# Antibody recognition of the Tlet_1492 core-binding domain

A helical surface that mixes aliphatic side chains with acids and bases poses a double problem: a binder must cover the nonpolar groups while accommodating charges of both signs. The target here is such a surface, on the core-binding domain of tyrosine recombinase Tlet_1492 from *Pseudothermotoga lettingae*.

Target sequence: MERILQNFSDYLMHVRRLSDHTVVAYVGDVKQFLCFLIENDIELKDVSRLHIEEYIKKLSKQKTKLNSTSLARKISSLRSFFNYLQ

Starting antibody Fv: VH: EVQLLESGGGLVQPGGSLRLSCAASGFTFDYDGMSWVRQAPGKGLEWVSSIDDDGDITYYADSVKGRFTISRDNSKNTLYLQMNSLRAEDTAVYYCARAQYYKYDLFGALDVWGQGTTVTVSS VL: QAVLTQPASLSASPGASASLTCTLRSGISVGRKSIYWYQQKPGSPPQYLLRYDSDSHKQQGSGVPSRFSGSKDASANAGILLISGLQSEDEADYYCMIRRKGARVFGGGTKLTVL

This is the structural model for those sequences.
């Protein structure tokens, strides 16, 4: 998990040239998603659209107010991460 | 080269405490997750606990939850296992091990092991 | 009820092949798990041998000879460690491991004797 996140961070900083603040946010969002995969016994190579939809649904059911901006950023972070993996 | 060296084992009475240390060298310690695995005399391997690279995420075997605490100090390249409320069944050789990253493998194999430190819990 | 089951012992002749099995408990599909293999010789810590999930998702441990390989038998719900061209130094205990959520689970181990 940790090396994947480090490599993604390096990609965001050096290839995408995103700001430090954006890199930290994206890496944090992806780390949260990877923790979800671990807790549900899902291998990264087996991730499907249905798994991502289940994750997003879980986030929207949280007791706290995950506002639309935060949710949109999490979706963008995941899209960026899976594009990076290809 | 890459090395892990455990210390802090010894003889302790039931109910007692010990803290194990694992000194790491030859690699970038704060990039890798770490684990403790134990082996009772004449028995097989039993995973005890794991910790991620920055110490935020920890996992414990059911047999040690609430009694053992894994931690790390990345500034000292050192992994710890605080063992409290020790029982006779905790008697084992304790190994620290590094989790090596693979593509698509979130935890990795335990690819480097220390030589182990012996904990004996006896009255 | 054990999560992973390995035979306690196996014997094979030098130069032959040994097939070590690691059977997953009903309810855990071998097709969904990476199987990790470790070798342990007396008086030494374990050494990582290899991981097998599929032919496209596998890894050999550093310095581990290619005569060690992994596979799966889906009908038996088992991971397999194949050791071909057995040598006397292959006499050791062999453990399989899987990840279950954040936990690592080891099999009971197989003692391989090379006669």
């Amino acid at each position: 998990m940790e090396r994947i996140l480090q490599n993604f961070s390096d990609y965001l900083m050096h290839v995408r040239r995103l700001s430090d603040h954006t890199v930290v946010a994206y890496v944090g969002d992806v780390k949260q998603f990877l923790c979800f995969l671990i807790e549900n016994d899902i291998e990264l190579k087996d991730v499907s659209r249905l798994h991502i939809e289940e994750y997003i649904k879980k986030l929207s059911k949280q007791k706290t107010k995950l506002n639309s901006t935060s949710l949109a950023r999490k979706i963008s972070s995941l899209r960026s991460f899976f594009n990076y993996l290809q | 080269e890459v090395q892990l060296l455990e210390s802090g084992g010894g003889l302790v009475q039931p109910g007692g405490s010990l803290r194990l240390s694992c000194a790491a060298s030859g690699f970038t310690f704060d990039y890798d997750g770490m684990s403790w695995v134990r082996q009772a005399p004449g028995k097989g391997l039993e995973w005890v606990s794991s910790i991620d690279d920055d110490g935020d995420i920890t996992y414990y075997a059911d047999s040690v939850k609430g009694r053992f605490t894994i931690s790390r100090d990345n500034s000292k390249n050192t992994l710890y296992l605080q063992m409290n409320s020790l029982r006779a069944e905790d008697t084992a050789v304790y190994y620290c091990a590094r989790a090596q990253y693979y593509k698509y493998d979130l935890f990795g194999a335990l690819d480097v092991w220390g030589q182990g430190t012996t904990v004996t819990v006896s009255s | 009820q054990a999560v992973l089951t390995q035979p306690a012992s196996l014997s094979a002749s030098p130069g032959a092949s040994a097939s070590l099995t690691c059977t997953l408990r009903s309810g855990i599909s071998v097709g969904r798990k990476s199987i990790y293999w470790y070798q342990q010789k007396p008086g030494s810590p374990p050494q990582y041998l290899l991981r097998y999930d599929s032919d496209s998702h596998k890894q050999q441990g550093s310095g581990v000879p290619s005569r060690f390989s992994g596979s799966k038998d889906a009908s038996a719900n088992a991971g397999i460690l194949l050791i071909s061209g057995l040598q006397s130094e292959d006499e050791a205990d062999y453990y399989c491991m899987i990840r279950r959520k954040g936990a690592r689970v080891f099999g009971g181990g197989t003692k391989l004797t090379v006669l």

Every verdict on binding comes from a computed assessment of a modelled structure, not from measurement. Numbering is sequential along each chain.

At the start, heavy-chain CDR-H2 aspartates pair with target K31, CDR-H3 lies against target I4, L34, I38 and L44, and light-chain charges meet target D41, E43 and K45.

## 1. Heavy-chain G33T and Y59M

Combining G33T in CDR-H1 with Y59M in CDR-H2 is expected to hurt badly. Originally G33 grazes target E2 and Y59 grazes target I38. The mutant cannot be placed reliably, and these faint contacts do not explain why.

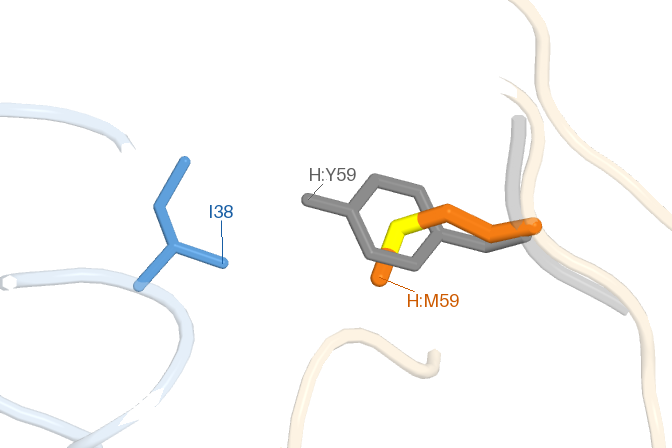
Heavy-chain Y59M is overlaid on the earlier pose near target I38, with the old side chain gray, the new orange and the target blue. Only one of the repeated predictions is pictured each time, with dashes for its possible hydrogen bonds; a bond that most other predictions lack is treated as absent in the text.

## 2. Heavy-chain Y101P

With Y101P in CDR-H3, predicted affinity rises. Tyrosine lies against target R3 and I4, whereas proline meets target M1. Proline restricts the backbone and may steady the loop, outweighing the loss of heavy-chain D56's salt bridge to target K31. The mutation is carried forward.

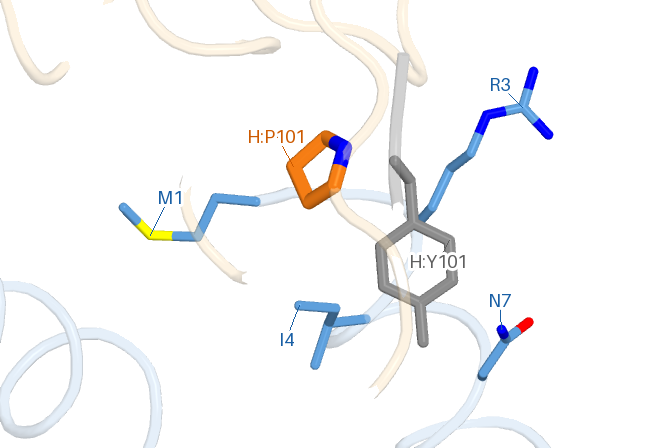
Heavy-chain Y101P is shown with target M1, R3, I4 and N7.

## 3. Heavy-chain D53E and light-chain R100N

This mutant comes out far behind the best design so far in the prediction. D53, in CDR-H2, presses against the like-charged target E2, while R100, in CDR-L3, brushes target D41. A longer acid might aggravate the repulsion, but no dependable pose emerges, and either mutation could be responsible.

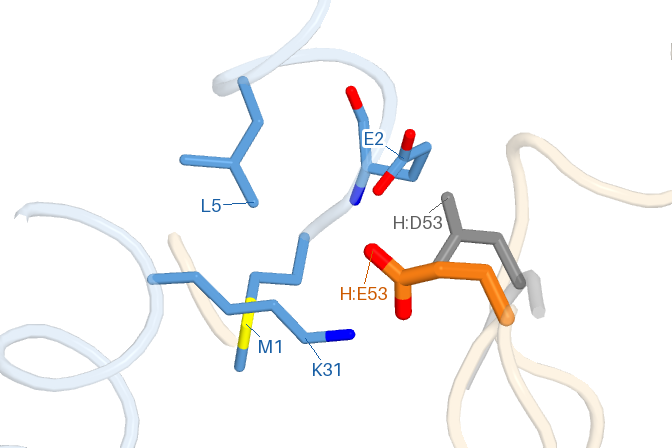
Heavy-chain D53E appears with target M1, E2, L5 and K31.

## 4. Heavy-chain D54W and light-chain G102M

Predicted affinity falls steeply with D54W in CDR-H2 and G102M in CDR-L3. D54 forms a salt bridge with target K31, and G102 just reaches target I38. Lost charge or added bulk could be at fault; the mutant's placement is too uncertain to tell.

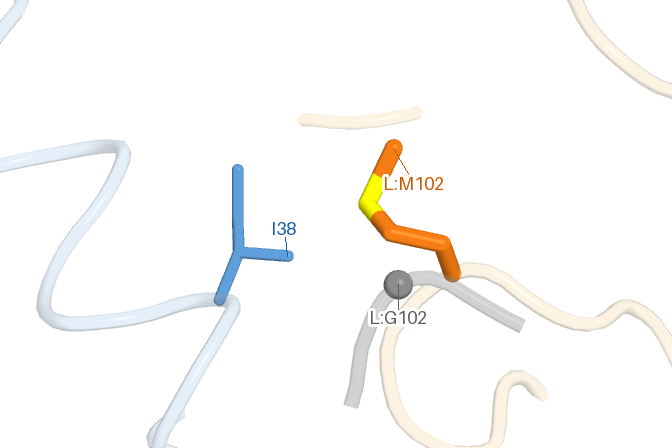
Light-chain G102M is shown beside target I38.

## 5. Heavy-chain D30S and D32T

These CDR-H1 mutations together are expected to hurt. Position 30 has no lasting target contact in either form, but D32 makes a salt bridge to target R3 that threonine cannot. That loss is a plausible cause, although light-chain R99 also releases target D41, while heavy-chain D56 regains target K31.

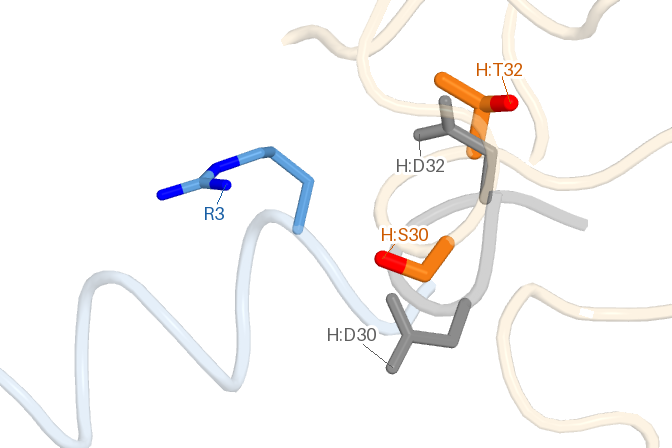
Heavy-chain D30S and D32T appear with target R3.

## 6. Heavy-chain Y104F and L106Q

This CDR-H3 mutant is far inferior by the score. Y104 rests on target K45 and L85 and hydrogen-bonds to the L85 backbone; L106 nestles among target I4, L34 and L44. Phenylalanine lacks the hydroxyl, and glutamine brings an amide to a nonpolar patch. Either could matter, but the mutant has no trustworthy pose to inspect.

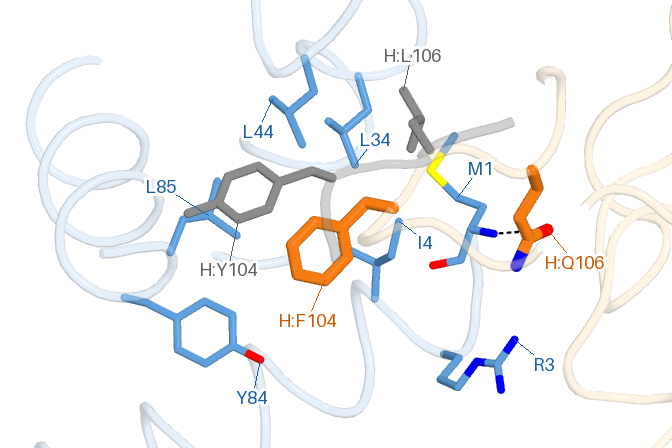
Heavy-chain Y104F and L106Q are shown with target residues including I4, L34, L44 and L85.

## 7. Heavy-chain D52N

D52N in CDR-H2 leaves predicted affinity about level and is not kept. The salt bridge to target K31 gives way to glancing contact with target E2 and K31. Heavy-chain D56 picks up that lysine, which may compensate.

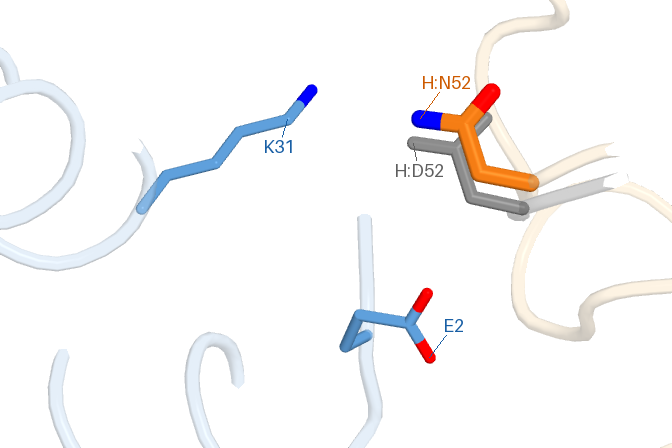
Heavy-chain D52N appears beside target E2 and K31.

## 8. Light-chain R99I

R99I in CDR-L3 roughly ties in the prediction and is set aside. Arginine pairs with target D41 and E43 and hydrogen-bonds to the target I38 backbone; isoleucine merely skims those acids. Heavy-chain D52 and D54 also lose their bridges to target K31. The contacts do not explain why so little changes.

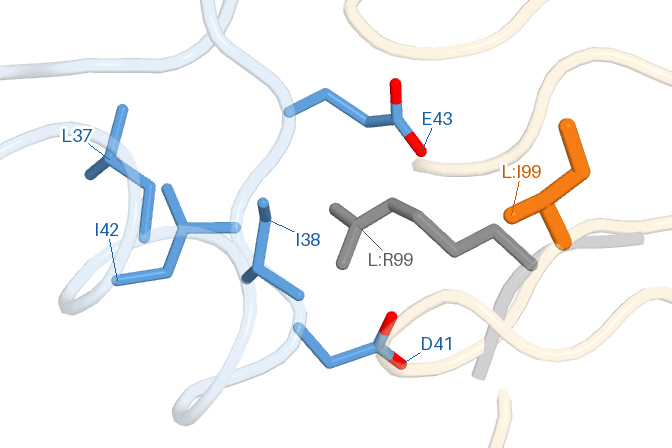
Light-chain R99I is shown with target L37, I38, D41, I42 and E43.

## 9. Heavy-chain Y102M

Y102M in CDR-H3 comes out behind in the prediction. Tyrosine only brushes target I4, and methionine makes no sustained contact, while heavy-chain D52 now lies near the like-charged target E2. Perhaps the ring helps by supporting loop shape.

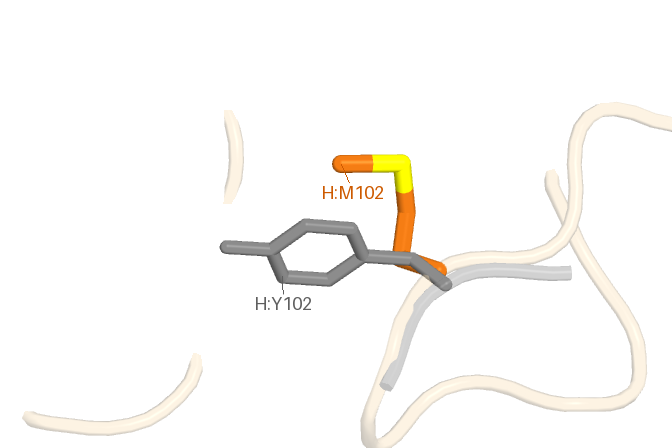
Heavy-chain Y102M is shown with no target residue close enough to draw.

## 10. Heavy-chain D53G and F107L

This pair is superior by the score, and the mutant becomes the best design so far. Glycine removes an acid beside target E2, and in CDR-H3 leucine settles on target I38, where phenylalanine no longer holds a steady contact. Heavy-chain D56 also regains target K31, and light-chain K101 meets target E39. Reduced repulsion and improved packing may both contribute.

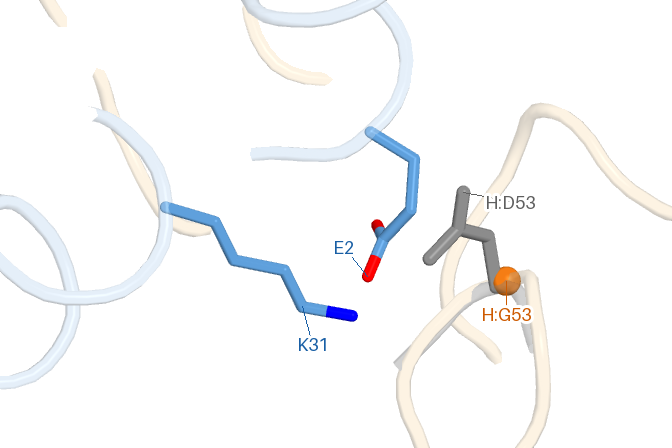
Heavy-chain D53G appears with target E2 and K31.

## 11. Heavy-chain D32Y and D52N

Together, D32Y and D52N make little difference to predicted affinity, and the mutant is dropped. Their salt bridges, to target R3 and K31 respectively, fade to slight contacts, but D52's charge also disappears from beside target E2. Packing on target I38 shifts from heavy-chain L107 to Y59 and L106. Gains and losses may cancel.

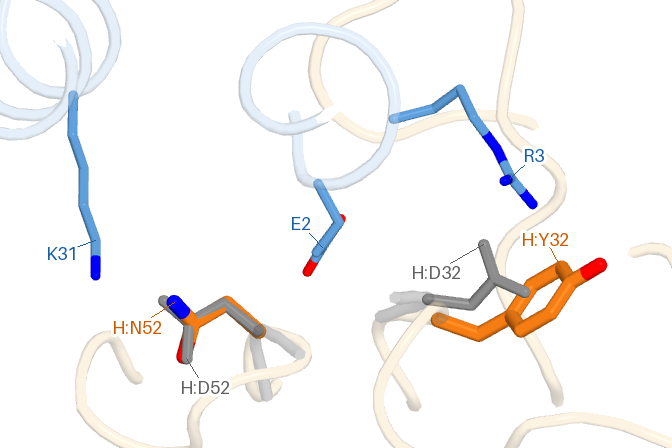
Heavy-chain D32Y and D52N are shown with target E2, R3 and K31.

## 12. Heavy-chain D52N

On the background containing G53 and L107, D52N alone is expected to help, and it is retained. Aspartate pairs with target K31 but sits near target E2; neutral asparagine instead hydrogen-bonds to E2. Mutant 7 lacks this bond, suggesting that the benefit depends on the surrounding residues. Mutant 11 differs only by D32Y, which therefore appears to offset the gain.

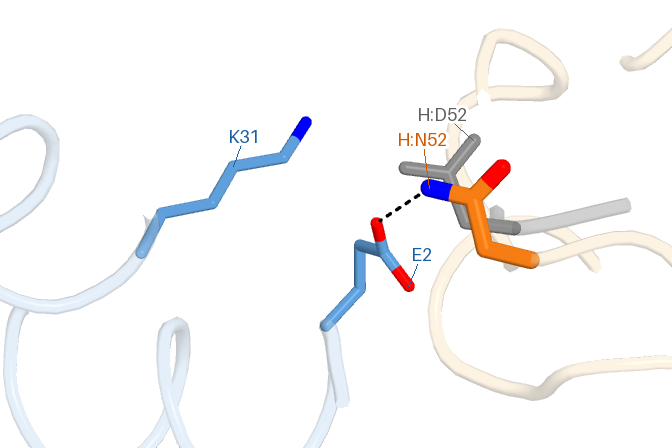
Heavy-chain D52N is drawn with target E2 and K31.

## 13. Light-chain R32F and R100E

Predicted affinity falls sharply with R32F in CDR-L1 and R100E in CDR-L3. Before and after, these positions only graze target E43 and D41, respectively. Losing positive charge near those acids may be costly even without close contact. Heavy-chain Q100 and P101 also lose their packing on target R3 and I4.

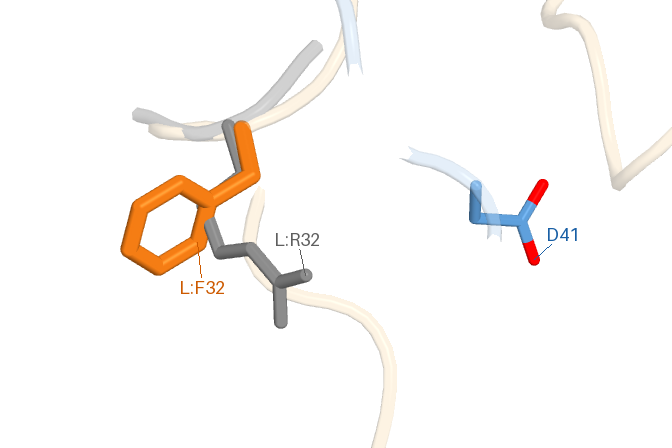
Light-chain R32F appears with target D41.

## 14. Heavy-chain Q100D

Q100D in CDR-H3 is expected to hurt greatly. Glutamine lies against target R3, but aspartate, despite its complementary charge, finds no stable contact. It may be too short to fill the same space, and neighbouring heavy-chain P101 comes away from target I4.

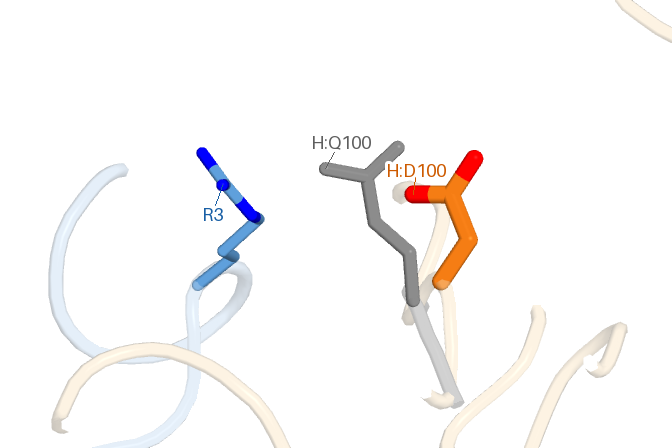
Heavy-chain Q100D is shown beside target R3.

## 15. Heavy-chain G53H

The G53H mutant finishes far behind in the prediction. Histidine keeps glycine's backbone hydrogen bond to target E2 and adds packing there. However, hydrogen bonds from heavy-chain N52 to target E2 and from heavy-chain Y31 to target R3 vanish. The ring probably disturbs this polar network more than new contacts elsewhere can repay.

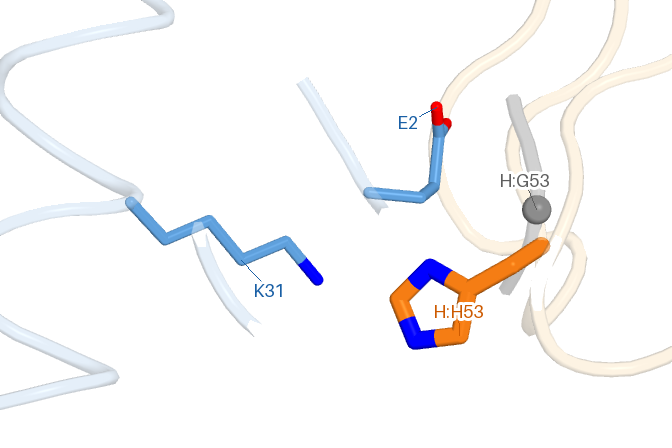
Heavy-chain G53H appears with target E2 and K31.

## What the site asks of a binder

The overall best is mutant 12, carrying heavy-chain D52N, D53G, Y101P and F107L. Its predicted affinity is far above the start's, and its interface is modelled with confidence.

Final sequence: VH: EVQLLESGGGLVQPGGSLRLSCAASGFTFDYDGMSWVRQAPGKGLEWVSSINGDGDITYYADSVKGRFTISRDNSKNTLYLQMNSLRAEDTAVYYCARAQPYKYDLLGALDVWGQGTTVTVSS VL: QAVLTQPASLSASPGASASLTCTLRSGISVGRKSIYWYQQKPGSPPQYLLRYDSDSHKQQGSGVPSRFSGSKDASANAGILLISGLQSEDEADYYCMIRRKGARVFGGGTKLTVL

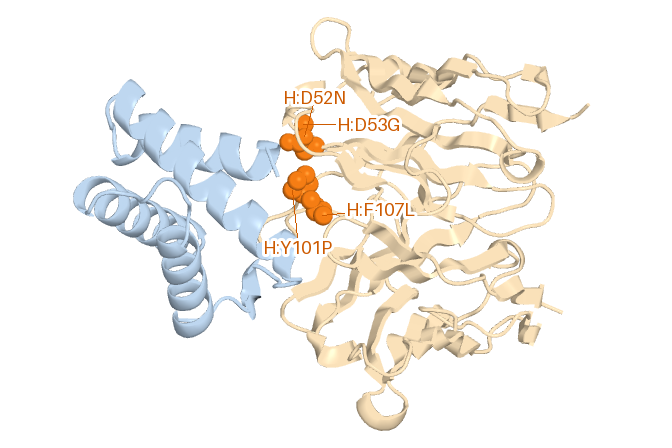
The final complex shows the target in pale blue and the binder in pale orange, with mutated side chains as orange spheres.

The predictions favor a largely nonpolar CDR-H3 contact surface: heavy-chain P101 against target R3 and I4, leucine at 106 on target L34, L37 and L44, and leucine at 107 on target I38. Heavy-chain Y104 adds both packing and a hydrogen bond at target L85.

Beside target E2, they favor a neutral amide at heavy-chain 52 with glycine at 53, leaving D54 and D56 to pair with target K31. Target R3 is held by the heavy-chain Y31 backbone, an acid at 32 and glutamine at 100. Light-chain K33, D53 and R99 complement target D41, K45 and E43, although R99 appears replaceable.

The predictions argue against histidine's bulk at heavy-chain 53, aspartate at 100 and methionine at 102. Less certainly, because the evidence comes from paired mutations, they discourage making heavy-chain 106 polar or stripping positive charge from light-chain 32 and 100.